Designing a nanobody against a carrier domain-containing protein

The target is a carrier domain-containing protein from an Anaerolineae bacterium.

Target sequence: MTEEAIYGRLRTFICQELLHRPNYPLEPETSLIAGGLIDSFSLVQIGFFVEDEFQVRIPDKDFNVENLDTLQAISHYVVKALHR

Starting nanobody, numbered sequentially along the chain: EVQLVESGGGLVRAGGSLRLSCAASLRGLSGWSRIVGWFRQDPGKEREFVAAILWILDTTSYPDSVKGRFTISKDNARNAVYLQMNNLKPEDTAVYYCAVLSVTYSGEFRADYWGQGTQVTVSS

A model of the two together, with the target as the first chain:
């Protein structure tokens, strides 16, 4: 699965299920949590989506804002997790 | 196994403060999805969300009714969660329950496990 495909599924989930605005113009580097677009509890929802959608596991040490605060960071993390 | 034991309830005058404690045994619930919080309930009514903390990030959530007056915190060493309640009002009178929570896809909190509760009574 390409990083572009991962990005697209993540973007759709976040815009539809978390923002409730499917056409929201979410940019790759837009801060999700630190910028206040979604609350930090939504990281739990993102974590579950990532594990279920991409069949990867997120260890506790990786569950942090540095890895999970932007579409670009999440997509990059998933690509790395798939190639472990 | 999950066990939650609340303490610190009691009678206090309006404008006063109380601190509730929740001793939490969270065996089988480790990980980044661990959320602990507080709900409250008047007799005959549904339980009302009061506060939540996401254990791994220490982030918190409150409804407008208590925001600025109540503070949730945790102590990792003691596996304990606290609710500091300041500027208490008679409408804060309720049984307060510690709970282990999950987040629904709509972003609402649902309690998966409950403590037995501790009574808080605020006299006018």

All structures and binding effects described here are computed predictions rather than experimental measurements.

The first trial introduces I53L, L57N and G107L into the starting nanobody and is predicted to impair binding. In CDR2, L57 grazes target L43 and F63, whereas N57 hydrogen bonds to target S40. The other two positions remain peripheral. The new bond brings no net benefit, and the starting design remains the parent, the best design so far.

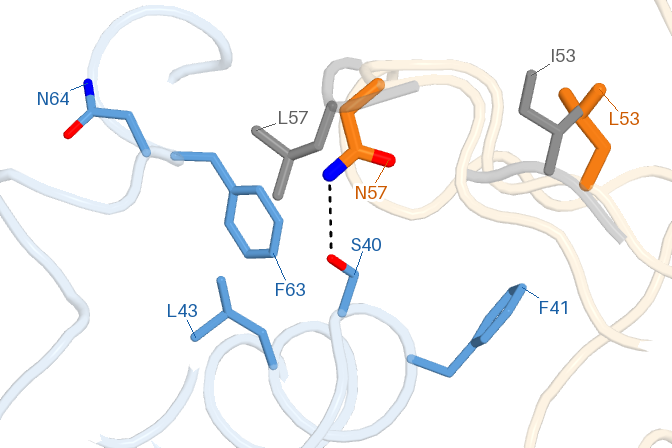
Binder L57N and I53L near target S40, F41, L43 and F63, with old side chains gray, new ones orange and target residues blue. Throughout, dashed lines are the polar contacts of just the one model drawn; a bond that most other predictions lack is treated as absent in the text.

With W32N, T60M and S61Y, the modelled interface deteriorates sharply, and no reliable pose emerges. The parent's W32, in CDR1, lies against target V44, G47, F48, E51, I58 and F63 and hydrogen bonds to the I58 backbone. Asparagine is probably too small and polar for that surface, although the CDR2 substitutions beside target F41 may also contribute.

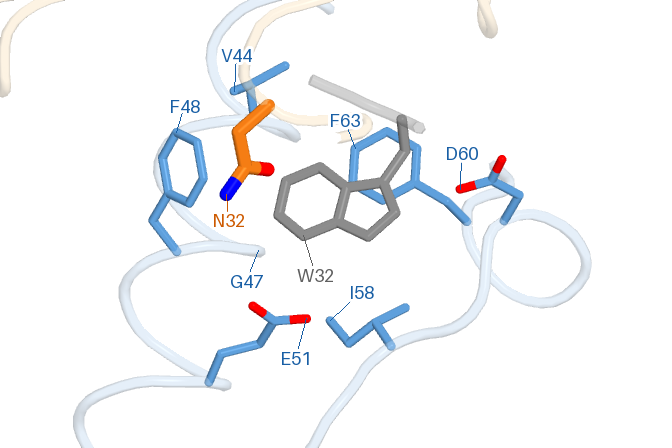
Binder W32N, laid onto the parent's pose, among target V44, G47, F48, E51, I58, D60 and F63.

Combining G31I, S33A and T59I is predicted to be strongly deleterious, leaving the nanobody without a dependable placement. In the parent, G31 skims target D60, S33 rests on target F48, and T59 hydrogen bonds to target S40. Isoleucine cannot make that side-chain bond, but the three effects cannot be separated.

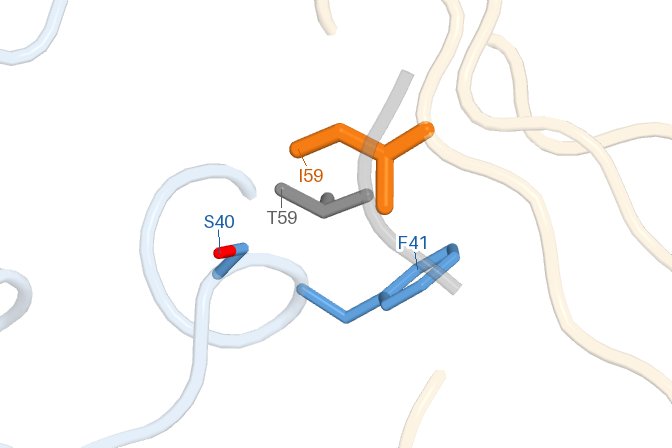
Binder T59I beside target S40 and F41.

The pair A52D and F109N is predicted to impair binding. Binder A52 and F109 both pack against target F41. N109 still does, but D52 makes only glancing contact, and binder L54 and S61 also lose the ring. An aromatic surface plausibly makes a poor neighbor for a carboxylate, which prefers water.

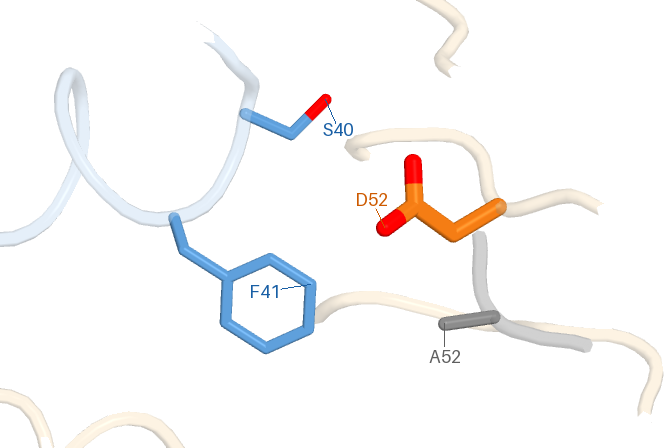
Binder A52D beside target S40 and F41.

Next come L54D, Y105S and S106T, which are predicted to impair binding severely. No convincing complex forms in the model. The parent's L54 covers target F41 and V44, so a charge here may disrupt hydrophobic packing. In CDR3, Y105 bonds through its backbone to target Q45, and S106 has only marginal contacts.

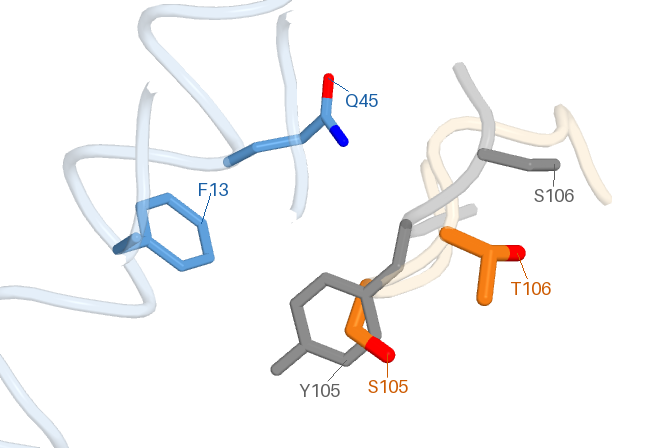
Binder Y105S and S106T, laid onto the parent's pose, with target F13 and Q45.

The modelled interface deteriorates markedly with T104D and F109Y. Both CDR3 positions keep their contacts: a backbone hydrogen bond to target Q45 and packing on target F41, respectively. Elsewhere, binder W32 loses its packing on target E51 and I58, and binder A52 leaves F41, suggesting a shift in the wider fit.

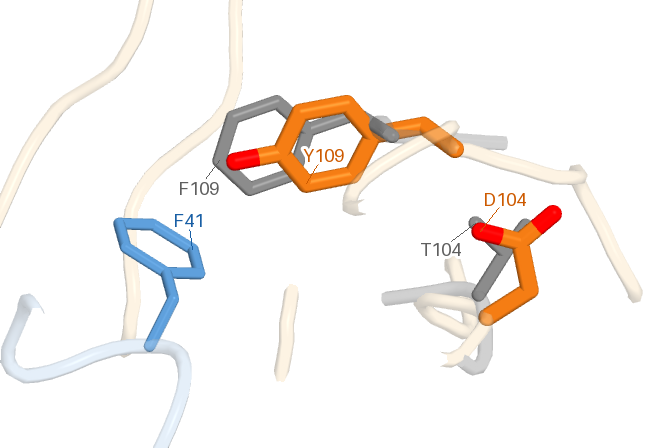
Binder F109Y and T104D, with target F41.

Together, G31R and S61M are predicted to be deleterious. R31 packs against target D60, which glycine only brushed, but forms no salt bridge. M61 touches target F41 as serine did, while binder A52 loses that contact, perhaps because the longer methionine changes how CDR2 sits.

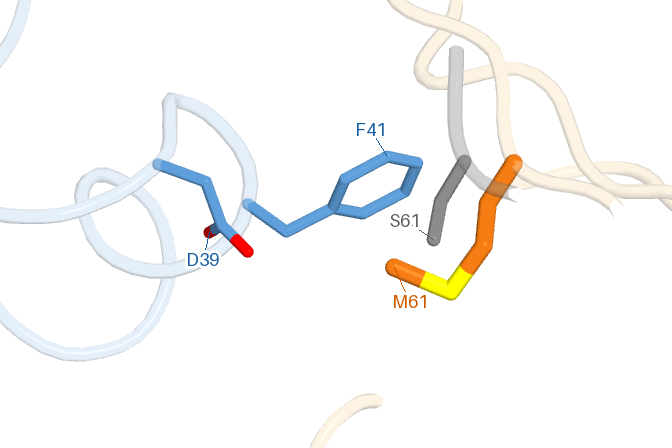
Binder S61M near target D39 and F41.

The combination of G31Y and S33A is predicted to improve binding. Y31 packs against target D60, and A33 keeps the contact with target F48, a nonpolar ring that should suit a methyl group. Binder W32 loses its backbone bond to D60, but CDR3 engages further: V103 gains a backbone bond to target Q45, and Y105 packs on target E17 and Q45. S33A also appeared in the third trial, so its effect evidently depends on its companions or is outweighed by them. Both substitutions enter the new parent.

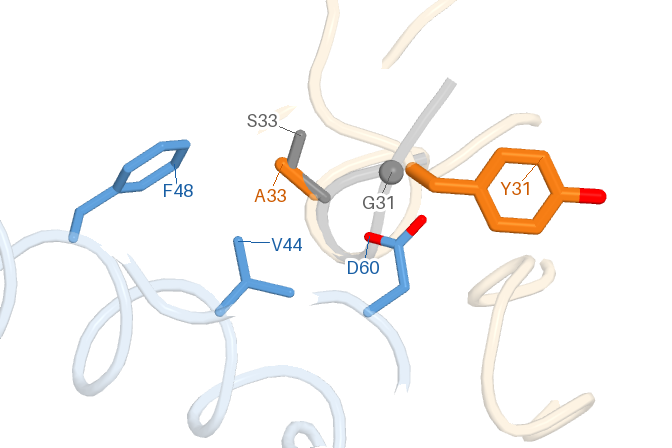
Binder S33A and G31Y with target V44, F48 and D60.

On this parent, I53W and F109M are predicted to be highly deleterious. Position 53 still only grazes target F41, and M109 packs against it as phenylalanine did. Binder Y105 loses its packing on target Q45, while W32 regains its backbone bond to target D60. These modest changes do not explain so large a decline.

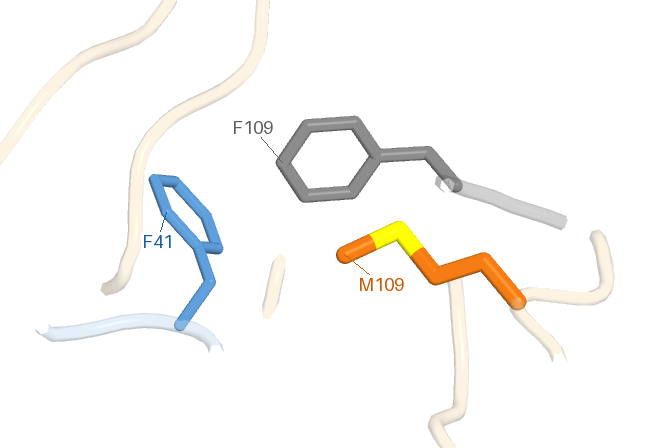
Binder F109M beside target F41, with the parent laid onto the new pose.

A trial of W32Y, A33G and T104N is predicted to impair binding greatly and yields no trustworthy pose. Tyrosine offers less ring surface than tryptophan, and glycine removes the methyl group resting on target F48. Both could loosen CDR1, though the substitution at T104, on the fringe of target Q45, cannot be excluded.

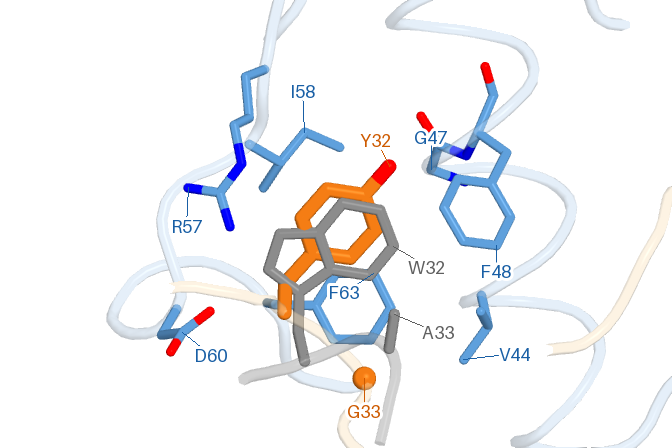
Binder W32Y and A33G with target V44, G47, F48, I58, D60 and F63.

When W32Y is paired with L57F, the modelled interface again deteriorates substantially. Y32 retains only target F63 from tryptophan's broad footprint and loses the bond to the target's I58 backbone. F57 turns light contacts into packing on target S40, L43 and F63 and adds N64, but this apparently cannot compensate.

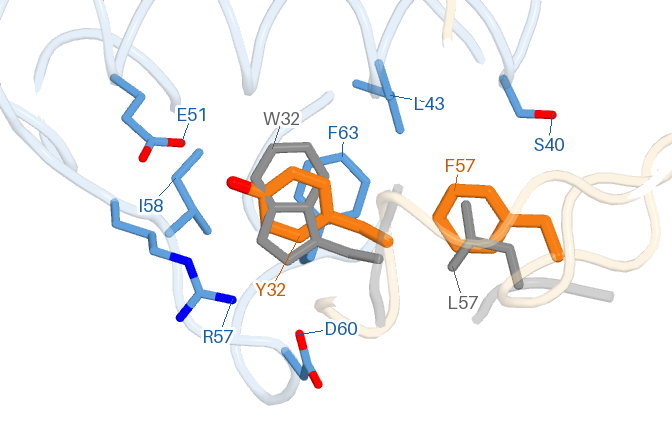
Binder W32Y and L57F with target S40, L43, E51, I58, D60 and F63.

The set W55L, T59V and V103P is predicted to be beneficial. P103 trades valine's contact with target F41 and backbone bond to Q45 for packing on target V44 and Q45, and its ring may stiffen CDR3. V59 gives up the hydrogen bond to target S40 yet still packs on S40 and F41, so that bond appears dispensable. Position 55 has no lasting target contact before or after. Binder Y31 exchanges packing on target D60 for a backbone bond, and W32 regains its own. No substitution can be credited alone, and all three pass into the parent.

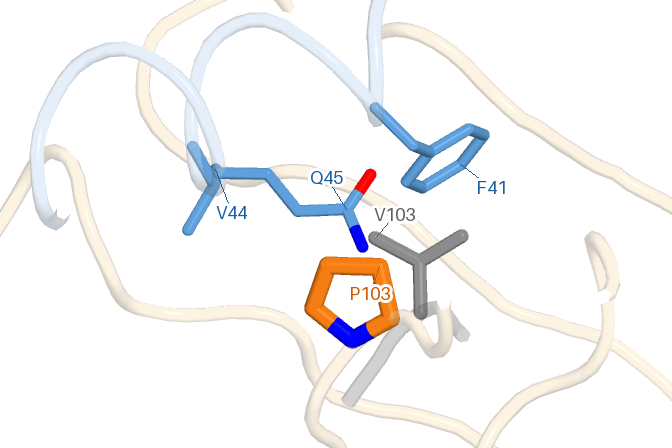
Binder V103P with target F41, V44 and Q45.

Introducing W32R and I53L is predicted to impair binding heavily. R32 keeps contact with target F48 and forms salt bridges with target E51 and D52, but loses tryptophan's other packing and its hydrogen bonds. Binder R34 also pairs with target D60, while position 53 stays peripheral. Charge pairing seems a poor replacement for burying a large ring.

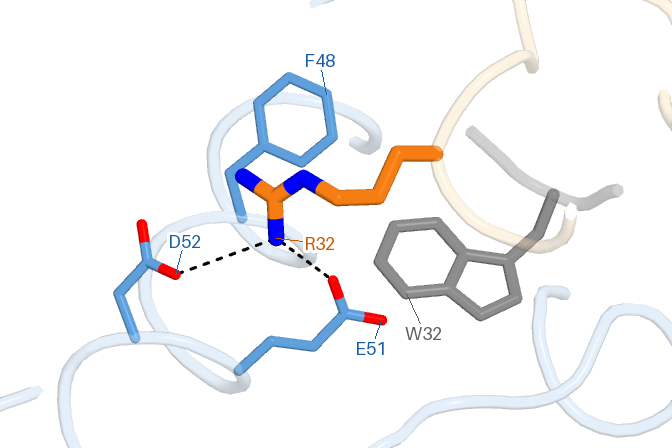
Binder W32R with target F48, E51 and D52, the parent laid onto the new pose.

With Y31A and T60V, the modelled interface deteriorates. A31 keeps the backbone bond to target D60 and also packs against it, while position 60 of the binder still only brushes target F41. Binder W32 loses its backbone bond to D60, but that also happened in an improving trial, so the contacts leave the cause unclear.

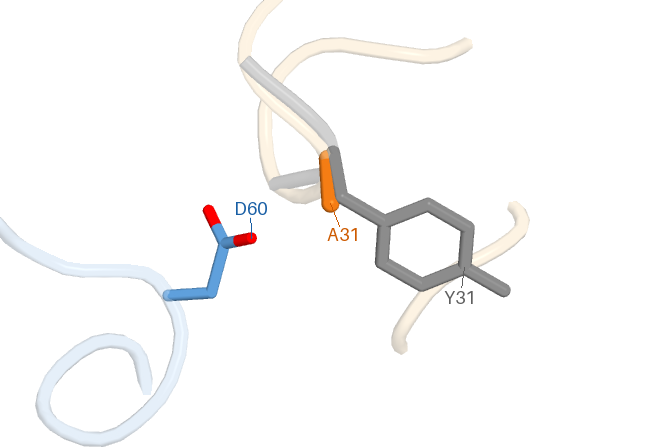
Binder Y31A beside target D60.

The substitutions Y31R, W32R and P103S are predicted to be severely deleterious, with no credible pose. They remove both the tryptophan's broad packing and the proline ring against target V44 and Q45. Nearby acidic target residues apparently do not make up for those losses by attracting the arginines.

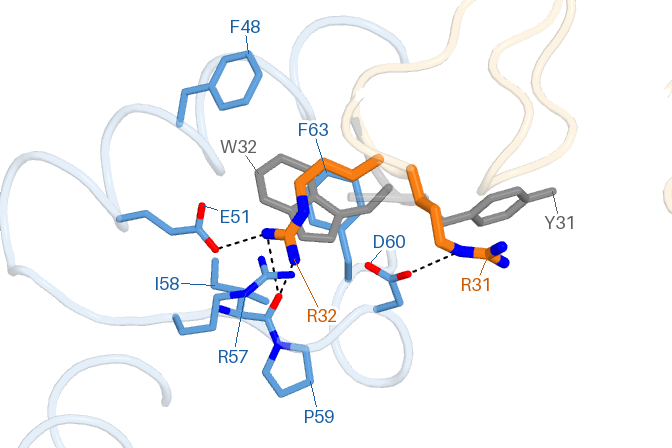
Binder W32R and Y31R with target F48, E51, I58, D60 and F63.

Changing the parent by W32I, P103E and Y105H is predicted to impair binding drastically, and the pose is again unresolved. Isoleucine is hydrophobic but lacks tryptophan's flat ring and side-chain hydrogen bond donor. Glutamate brings charge to a position beside target V44, and histidine shrinks a side chain that packs on target F13, E17, L18 and Q45. Any of these could contribute.

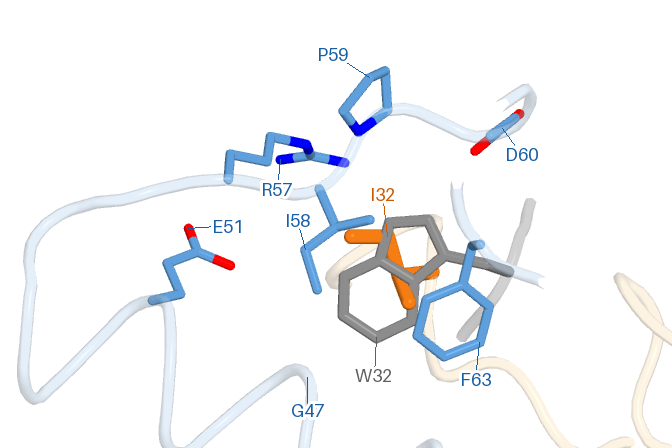
Binder W32I with target G47, E51, I58, D60 and F63.

The best design overall is therefore the parent from the twelfth trial, carrying G31Y, S33A, W55L, T59V and V103P. Its interface is confidently modelled, and it is predicted to bind far better than the starting nanobody.

Final sequence: EVQLVESGGGLVRAGGSLRLSCAASLRGLSYWARIVGWFRQDPGKEREFVAAILLILDVTSYPDSVKGRFTISKDNARNAVYLQMNNLKPEDTAVYYCAVLSPTYSGEFRADYWGQGTQVTVSS

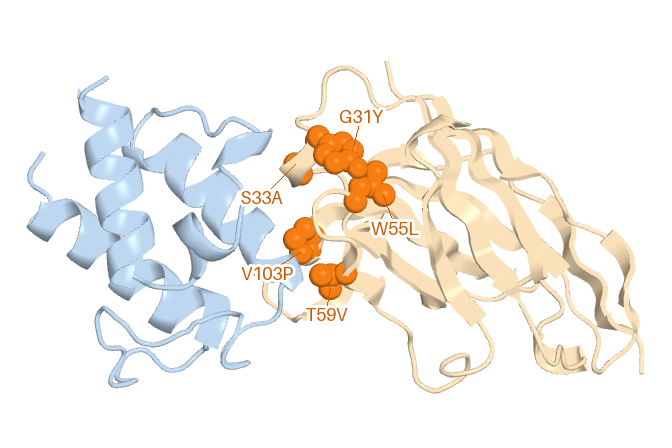
The final complex, with the target pale blue, the binder pale orange and side chains that differ from the start as orange spheres.

The predictions favor a binder that covers the target's hydrophobic helical surface. Tryptophan at binder position 32 appears central, spanning target V44, G47, F48, E51, I58, D60 and F63 and bonding to the I58 backbone. Every design replacing it fares far worse, although each carries other substitutions too. Beside it, the favored design has tyrosine at 31, whose backbone bonds to target D60, and a small alanine at 33 against target F48.

Target F41 is best served by the mostly nonpolar cluster of binder I35, A52, L54, V59, S61 and F109, while binder I56 covers target D60 and F63. In CDR3, the predictions favor proline at 103 against target V44 and Q45, threonine at 104 with its backbone bonded to Q45, and tyrosine at 105 reaching target F13, E17 and L18, with a backbone bond to target H20. They argue against acidic side chains near target F41, V44 and Q45, against arginine at binder positions 31 and 32, and against giving up broad packing to gain a salt bridge.